A phenylalanine on a loop marks one side of the site on this target, a pyrin domain-containing protein from Theria. Nearby helices add tyrosines, small hydrophobic side chains and acidic groups. Every structure and outcome here is a computational estimate, and none has been measured.

Target sequence: MGITPRNILMNILEDLIEEELKKFKFQLEDPPLKDFGPLPRSQLHSAQPVDLAELLIRHYGVNYAVEVTKAVLEIINQRDLVEKLEQAIEKGKNRSN

Starting design, a 63-residue minibinder: MTPEEAFDEAARRMIAEPPPTEAEARGVLAALLITLKERGITPEEARRNYDRFKRRVEEARRQ

Modelled complex:
């Protein structure tokens, strides 16, 4: 599988409808992240899913962008997307067994 | 398990395997904080643990 973490994040975020994407962005601006390393506000507000995936990776690094995304999805009750994200990442590491 | 244990483990890992970039260092903290928010950490607990975490990492870098 040649799927990159960036493409995985982009695909997950594209599955959010507009209301859910707004909730996702709200969490990135809310405490505690507001106080301890917030994303640039103007870039976040205008971001489409592809821009948001890139912003997360640029700001947090690829590994922790995935972790932040997963945790925010859990907070906004997107369990199906959390499982999809975990499975996509796991398939990139392990192929069989 | 506890917020303190989570921050202590994060500090140990960061000291043992320093993040290669400032972005990844921010990511370690961000991932920890947002995960603990899901578990109910208060703003005061977050600030105390952040201060301890920062102190530990900075002290390790000076050695």
């Amino acid at each position: 599988m040649g799927i990159t973490p960036r493409n995985i994040l982009m695909n997950i975020l594209e599955d959010l409808i507009e209301e859910e994407l707004k909730k996702f962005k709200f969490q990135l601006e809310d405490p505690p992240l507001k106080d301890f390393g917030p994303l640039p506000r103007s870039q976040l507000h205008s971001a489409q899913p592809v821009d948001l995936a890139e912003l997360l990776i640029r700001h947090y690094g690829v590994n922790y962008a995935v972790e932040v995304t997963k945790a925010v999805l859990e907070i906004i009750n997107q369990r199906d997307l959390v499982e999809k994200l975990e499975q996509a990442i796991e398939k990139g590491k392990n192929r069989s067994n | 398990m506890t917020p303190e244990e989570a921050f202590d483990e994060a500090a140990r890992r960061m000291i043992a395997e320093p993040p290669p970039t400032e972005a990844e260092a921010r990511g370690v903290l961000a991932a920890l904080l947002i995960t603990l928010k899901e578990r109910g950490i208060t703003p005061e607990e977050a600030r105390r643990n952040y201060d301890r975490f920062k102190r530990r990492v900075e002290e390790a870098r000076r050695q």

The binder lays its second helix across the site, while its third helix meets that phenylalanine, the target's F36. Each step makes substitutions in the template, the best design so far, and is judged against it.

Problem. In which direction does R26→Q push binding?

Solution. Sharply downward, the prediction says. R26, in the binder's second helix, lies against the target's H59 and hydrogen-bonds to its backbone. Glutamine is shorter and uncharged, so it may fail to reach that partner. The variant cannot be placed reliably on the target, and the template stays.

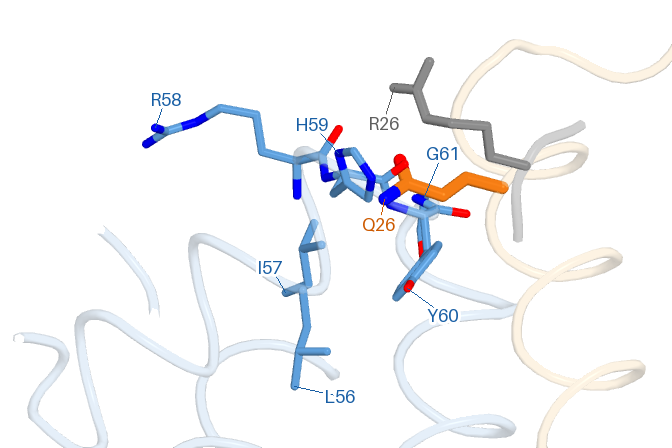
R26→Q overlaid on the template's pose near target H59 and Y60, with the old side chain gray, the new one orange and target residues blue. These views use one predicted model apiece and draw its polar contacts as dashes; a bond that most other predictions lack is treated as absent in the text.

Problem. Is R26→K/I34→N deleterious to binding of the target?

Solution. Yes, it is predicted to be severely so. Lysine keeps the charge of R26 but lacks its broad hydrogen-bonding head. Asparagine brings a polar amide to the middle of the second helix, where I34 nestles among the target's L33, A71, V72 and I75. Either could explain why no dependable complex emerges, and neither is kept.

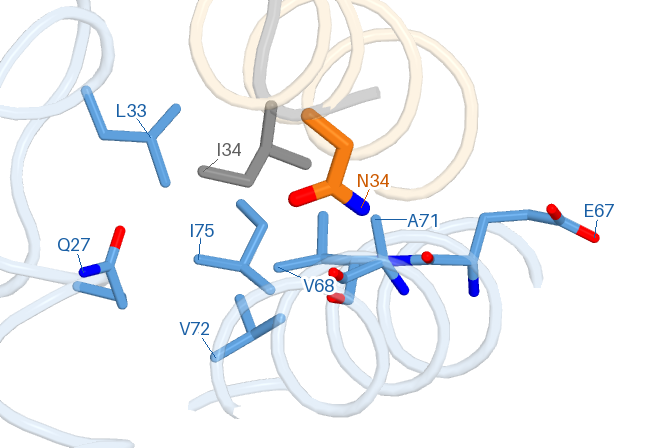
I34→N overlaid on the template's pose, among target L33, A71, V72 and I75.

Problem. How is binding affected by K37→L?

Solution. Very negatively, as modelled. K37, late in the second helix, forms a salt bridge with the target's D30, hydrogen-bonds to Q27 and the P31 backbone, and leans on P31 and P32. Leucine could lean on prolines but offers none of the polar chemistry, which probably explains why the variant finds no settled position. K37 stays.

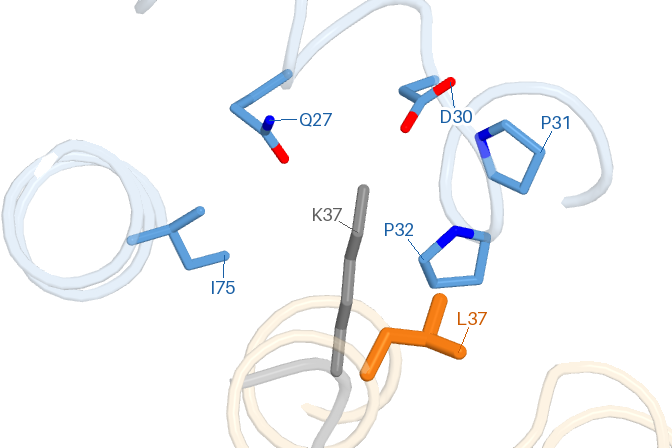
K37→L overlaid on the template's pose, beside target Q27, D30 and P31.

Problem. Is the A31→L variant a weaker or stronger partner for the target?

Solution. Stronger, it appears from the computation. A31, midway along the second helix, only grazes the target's Y64, E67 and V68. Leucine reaches Y64 and E67 properly, apparently filling spare room. Other contacts shift: binder R26 gains target Y60, the two chains' L33 residues meet, binder I34 trades V72 and I75 for V68, and K37 loses its bond to the P31 backbone. This variant becomes the template.

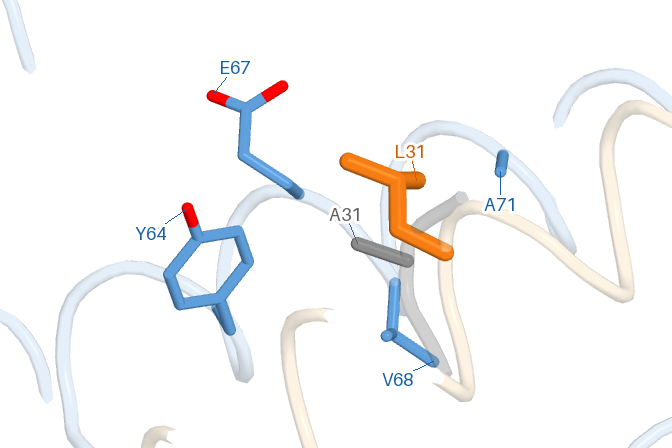
A31→L beside target Y64, E67 and V68.

Problem. Does A23→G confer improved recognition of the target?

Solution. No, predicted recognition worsens. A23, early in the second helix, rests its methyl group on the target's Y60, whereas glycine merely brushes H59, Y60 and G61. Binder A46 and R47 also lose touch with target F36. The missing methyl and a more flexible helix are plausible causes, and alanine is retained.

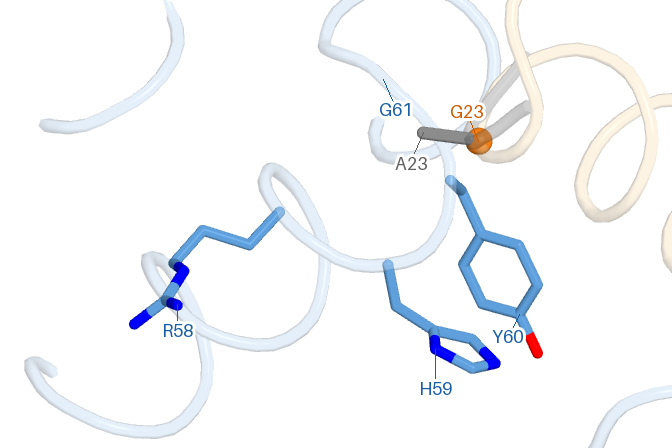
A23→G near target H59, Y60 and G61.

Problem. In which direction does V28→L/E38→K push binding?

Solution. Upward, by prediction. Both positions lie in the second helix. L28 meets the target's Y64 as valine does, with a larger side chain. K38 keeps the contact with target I75 and adds a salt bridge to E74, which faces a like charge in the starting design. Binder E24 also gains Y64, and R26 gains a hydrogen bond to H59. The charge reversal is an appealing explanation, but it is not tested alone. Both substitutions enter the template.

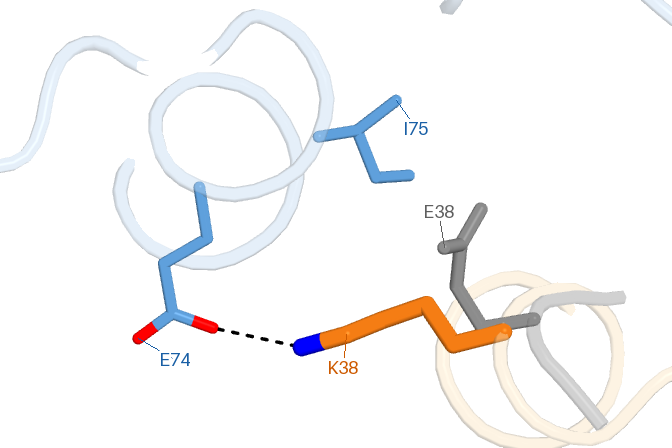
E38→K beside target E74 and I75.

Problem. Is E24→V/I41→L/K54→R deleterious to binding of the target?

Solution. No, it is computed to be advantageous. V24, in the second helix, keeps the contact with target Y64, and a nonpolar side chain may suit that ring better than an acid. Position 41, in a loop, and position 54, in the third helix, have no lasting target contact before or after. Binder I34 shifts from V68 back to I75. The contacts do not show which substitution helps, and all three are carried forward.

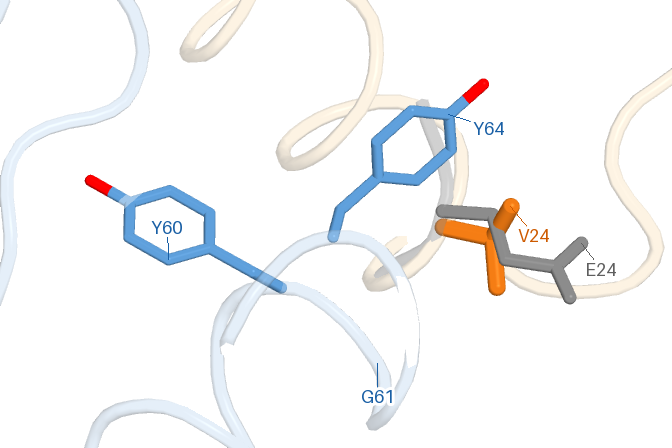
E24→V near target Y60, G61 and Y64.

Problem. How is binding affected by L32→A/K37→R/A46→L?

Solution. Very negatively in the model, which gives no trustworthy arrangement. Arginine keeps the charge of K37 but may fit poorly among the target's Q27, D30 and P31, whose backbone bond is present again in this template. Leucine could crowd target F36, which A46 touches from the third helix. Binder L32 makes no regular target contact but might support the fold. The causes cannot be separated, and the template stands.

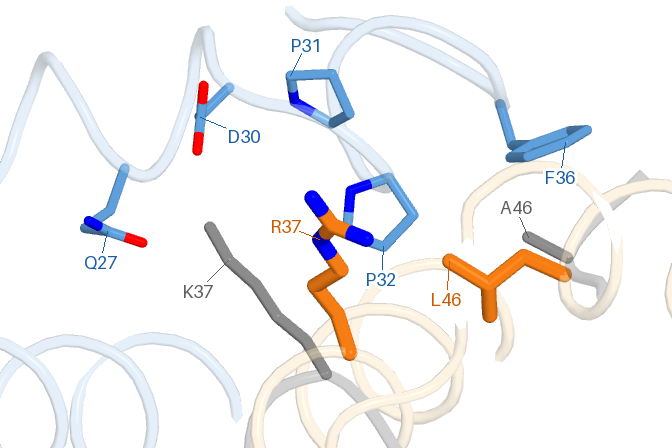
K37→R/A46→L overlaid on the template's pose, near target D30, P31 and F36.

Problem. Is the P19→G/K37→E/Y50→A variant a weaker or stronger partner for the target?

Solution. Much weaker, predictions suggest, with no clear docking position. E37 would point an acid at the target's D30, and A50 removes a third-helix ring that lies against target F36. P19 sits in a loop without stable target contact, where glycine could add flexibility. Charge repulsion is a likely contributor, though unproven here. None is adopted.

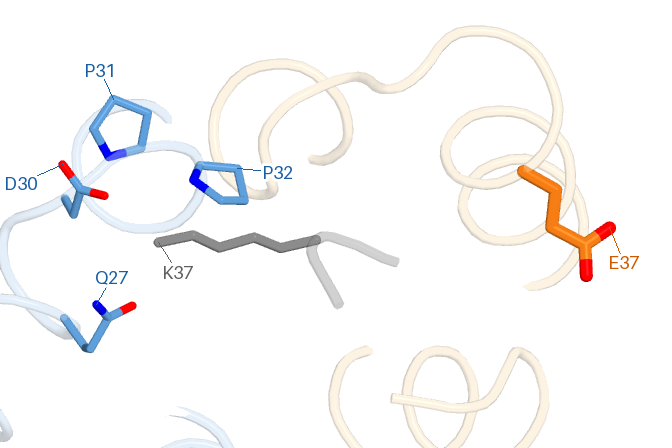
K37→E overlaid on the template's pose, facing target Q27 and D30.

Problem. Does V24→G/I34→E/Y50→S confer improved recognition of the target?

Solution. No, modelled recognition worsens greatly. Glycine removes the side chain that touches target Y64, serine removes the ring beside target F36, and glutamate would bury a charge among the target's L33, A71 and I75. Any of these might account for the lack of a credible complex, and the template is unchanged.

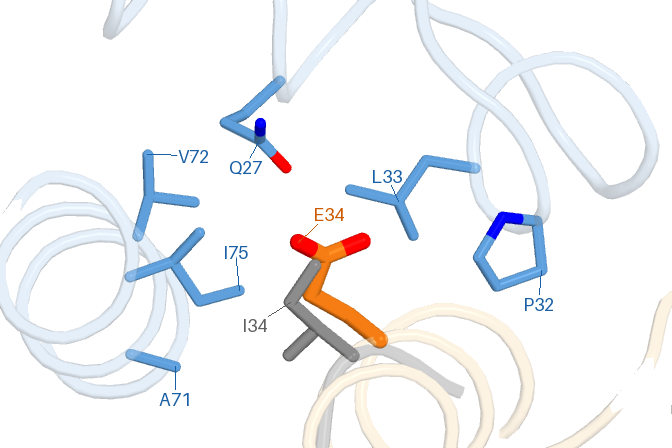
I34→E overlaid on the template's pose, among target L33, A71 and I75.

Problem. In which direction does A23→Q/R26→A/L31→E push binding?

Solution. Far downward, as computed, leaving the placement uncertain. Glutamine may be too large where A23 meets target Y60. Alanine cannot supply the hydrogen bonds of R26 to target H59, and E31 would put an acid beside target E67 in place of a well-fitted leucine. Their separate effects are unknown, and all are dropped.

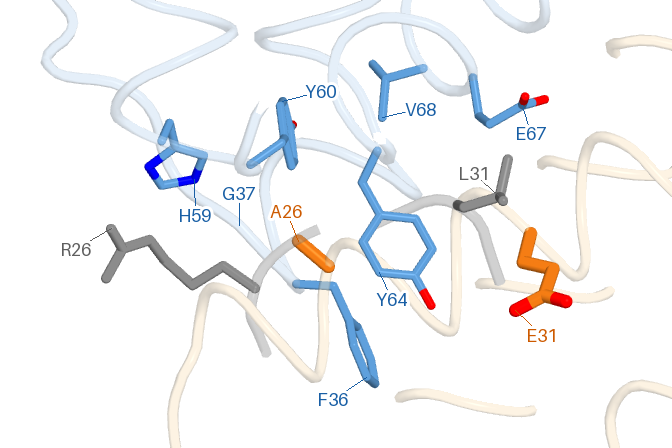
R26→A/L31→E near target H59, Y60, Y64 and E67.

Problem. Is I34→F deleterious to binding of the target?

Solution. Yes, strongly deleterious in the prediction. I34 touches the target's L33, A71 and I75, but phenylalanine retains only I75. Binder K37 loses P32 and its bond to the P31 backbone, and R26 loses a hydrogen bond to H59. The ring seems to fit this hollow badly and disturb the helix, so being hydrophobic is apparently not enough. Isoleucine remains.

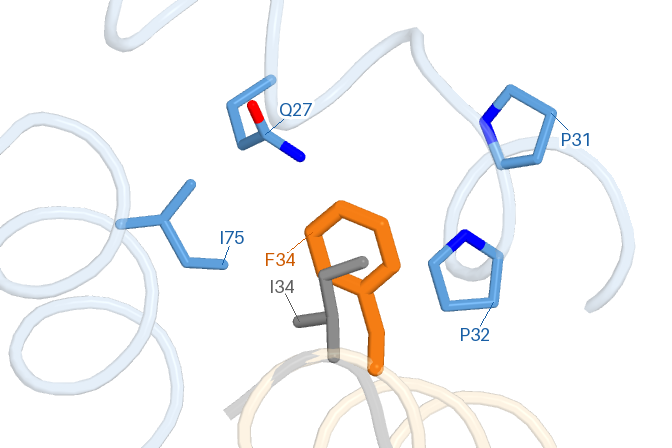
I34→F near target P32 and I75, with the old binder overlaid on the new pose.

Problem. How is binding affected by A23→D/L33→I/R47→G?

Solution. Very negatively, according to the calculation. D23 only skims the target from R58 to G61, giving up alanine's snug contact with Y60. Binder I33, in the second helix, keeps target P32 and F36 and adds target L33. G47, in the third helix, lets go of F36, and R26 loses a hydrogen bond to H59. Positions 23 and 47 look the likelier culprits, but none is isolated and none is kept.

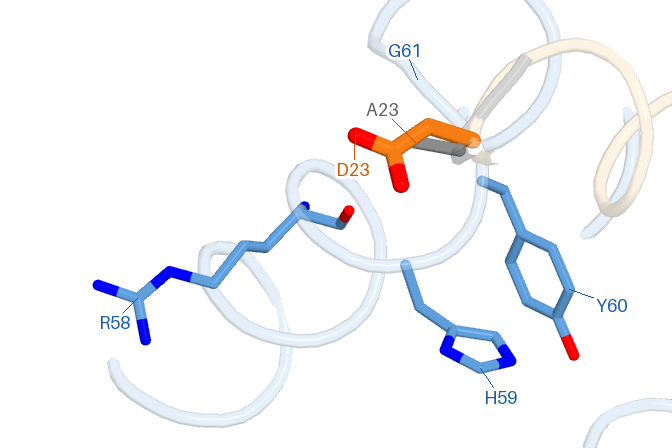
A23→D near target R58, H59, Y60 and G61.

Problem. Is the A23→G/L28→D variant a weaker or stronger partner for the target?

Solution. Considerably weaker, it appears in the model. G23 again slips off target Y60. D28 still touches target Y64, but with a charged group in place of a greasy one. R26 loses a hydrogen bond to H59, while binder L33 and I34 gain target L33 and V68 respectively. A23→G alone costs less, which hints that aspartate adds harm, although that comparison involves an earlier template. The current one stays.

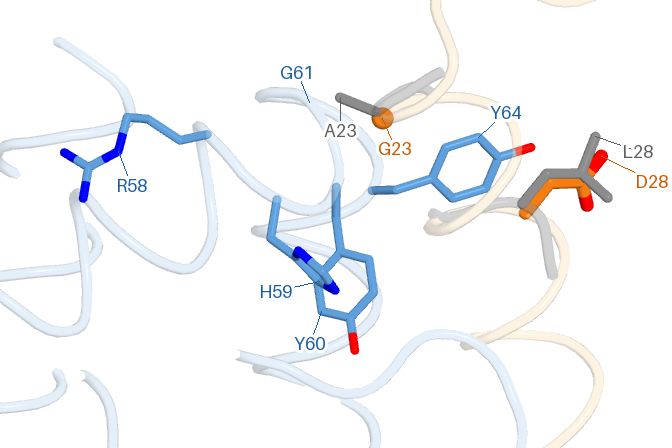
A23→G/L28→D near target Y60 and Y64.

Problem. Does A30→K/K37→P confer improved recognition of the target?

Solution. No, recognition is expected to worsen drastically, and no convincing complex forms. A30 sits against target Y60 from the middle of the second helix, where a long lysine may not fit. Proline removes the polar contacts of K37 with target Q27, D30 and P31, and could kink the helix. Either might suffice, and both are discarded.

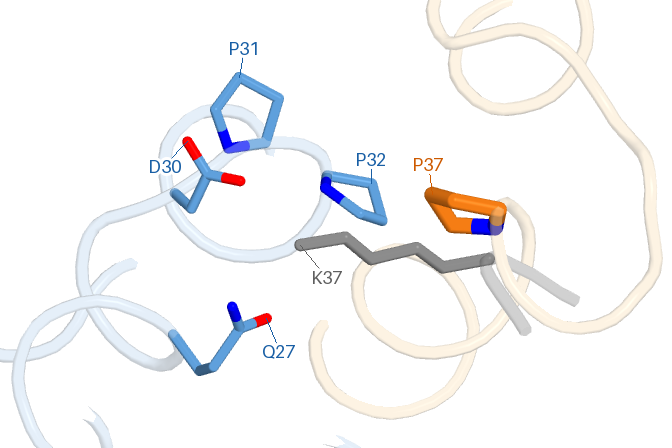
K37→P overlaid on the template's pose, beside target Q27, D30 and P31.

Problem. In which direction does R47→L push binding?

Solution. Steeply downward, by the estimate, with no reliable placement. R47 lies against target F36, and arginine can pair its flat, charged head with an aromatic ring in a way that leucine cannot. That is one possible reason, though the contact alone hardly explains so large a loss. R47 is kept.

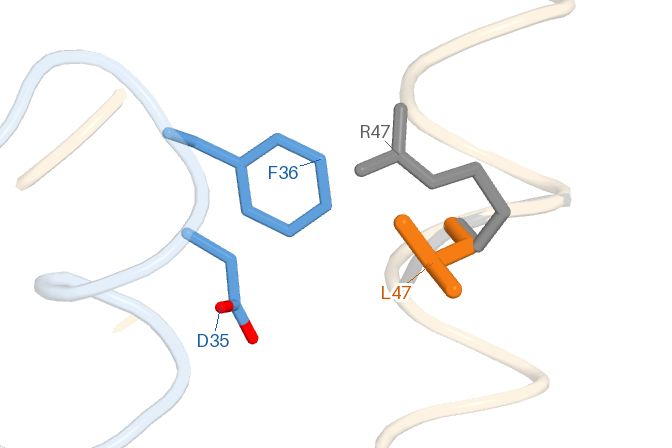
R47→L overlaid on the template's pose, near target D35 and F36.

The best design is therefore the starting sequence with E24→V/V28→L/A31→L/E38→K/I41→L/K54→R. It is predicted to bind far better than the start, with a confidently modelled interface that also includes a hydrogen bond from R13, in the binder's first helix, to target Y64.

Final design: MTPEEAFDEAARRMIAEPPPTEAVARGLLALLLITLKKRGLTPEEARRNYDRFRRRVEEARRQ

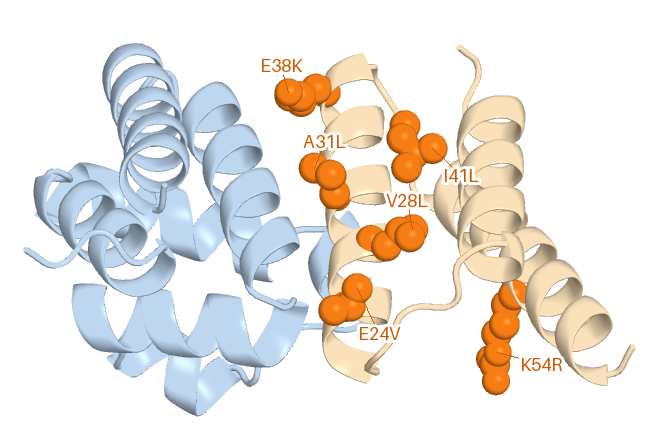
The final complex, with the target pale blue, the binder pale orange and side chains that differ from the start as orange spheres.

For this target, the predictions favor a helix with a close-fitting hydrophobic face and basic residues toward its ends. Single substitutions give the firmest guidance: binder R26 at target H59, K37 at Q27 and D30, I34 in the hollow by A71 and I75, L31 against Y64 and E67, A23 on Y60, and R47 on F36. Evidence from combined substitutions also favors binder V24 and L28 around target Y64, K38 opposite E74, a small A30 on Y60, and A46 and Y50 around F36.

The same predictions advise against replacing R26, K37 or R47, putting glycine at binder position 23, or forcing an aromatic ring into position 34. More tentatively, they disfavor acids on the hydrophobic face or opposite the target's D30, E67 and E74.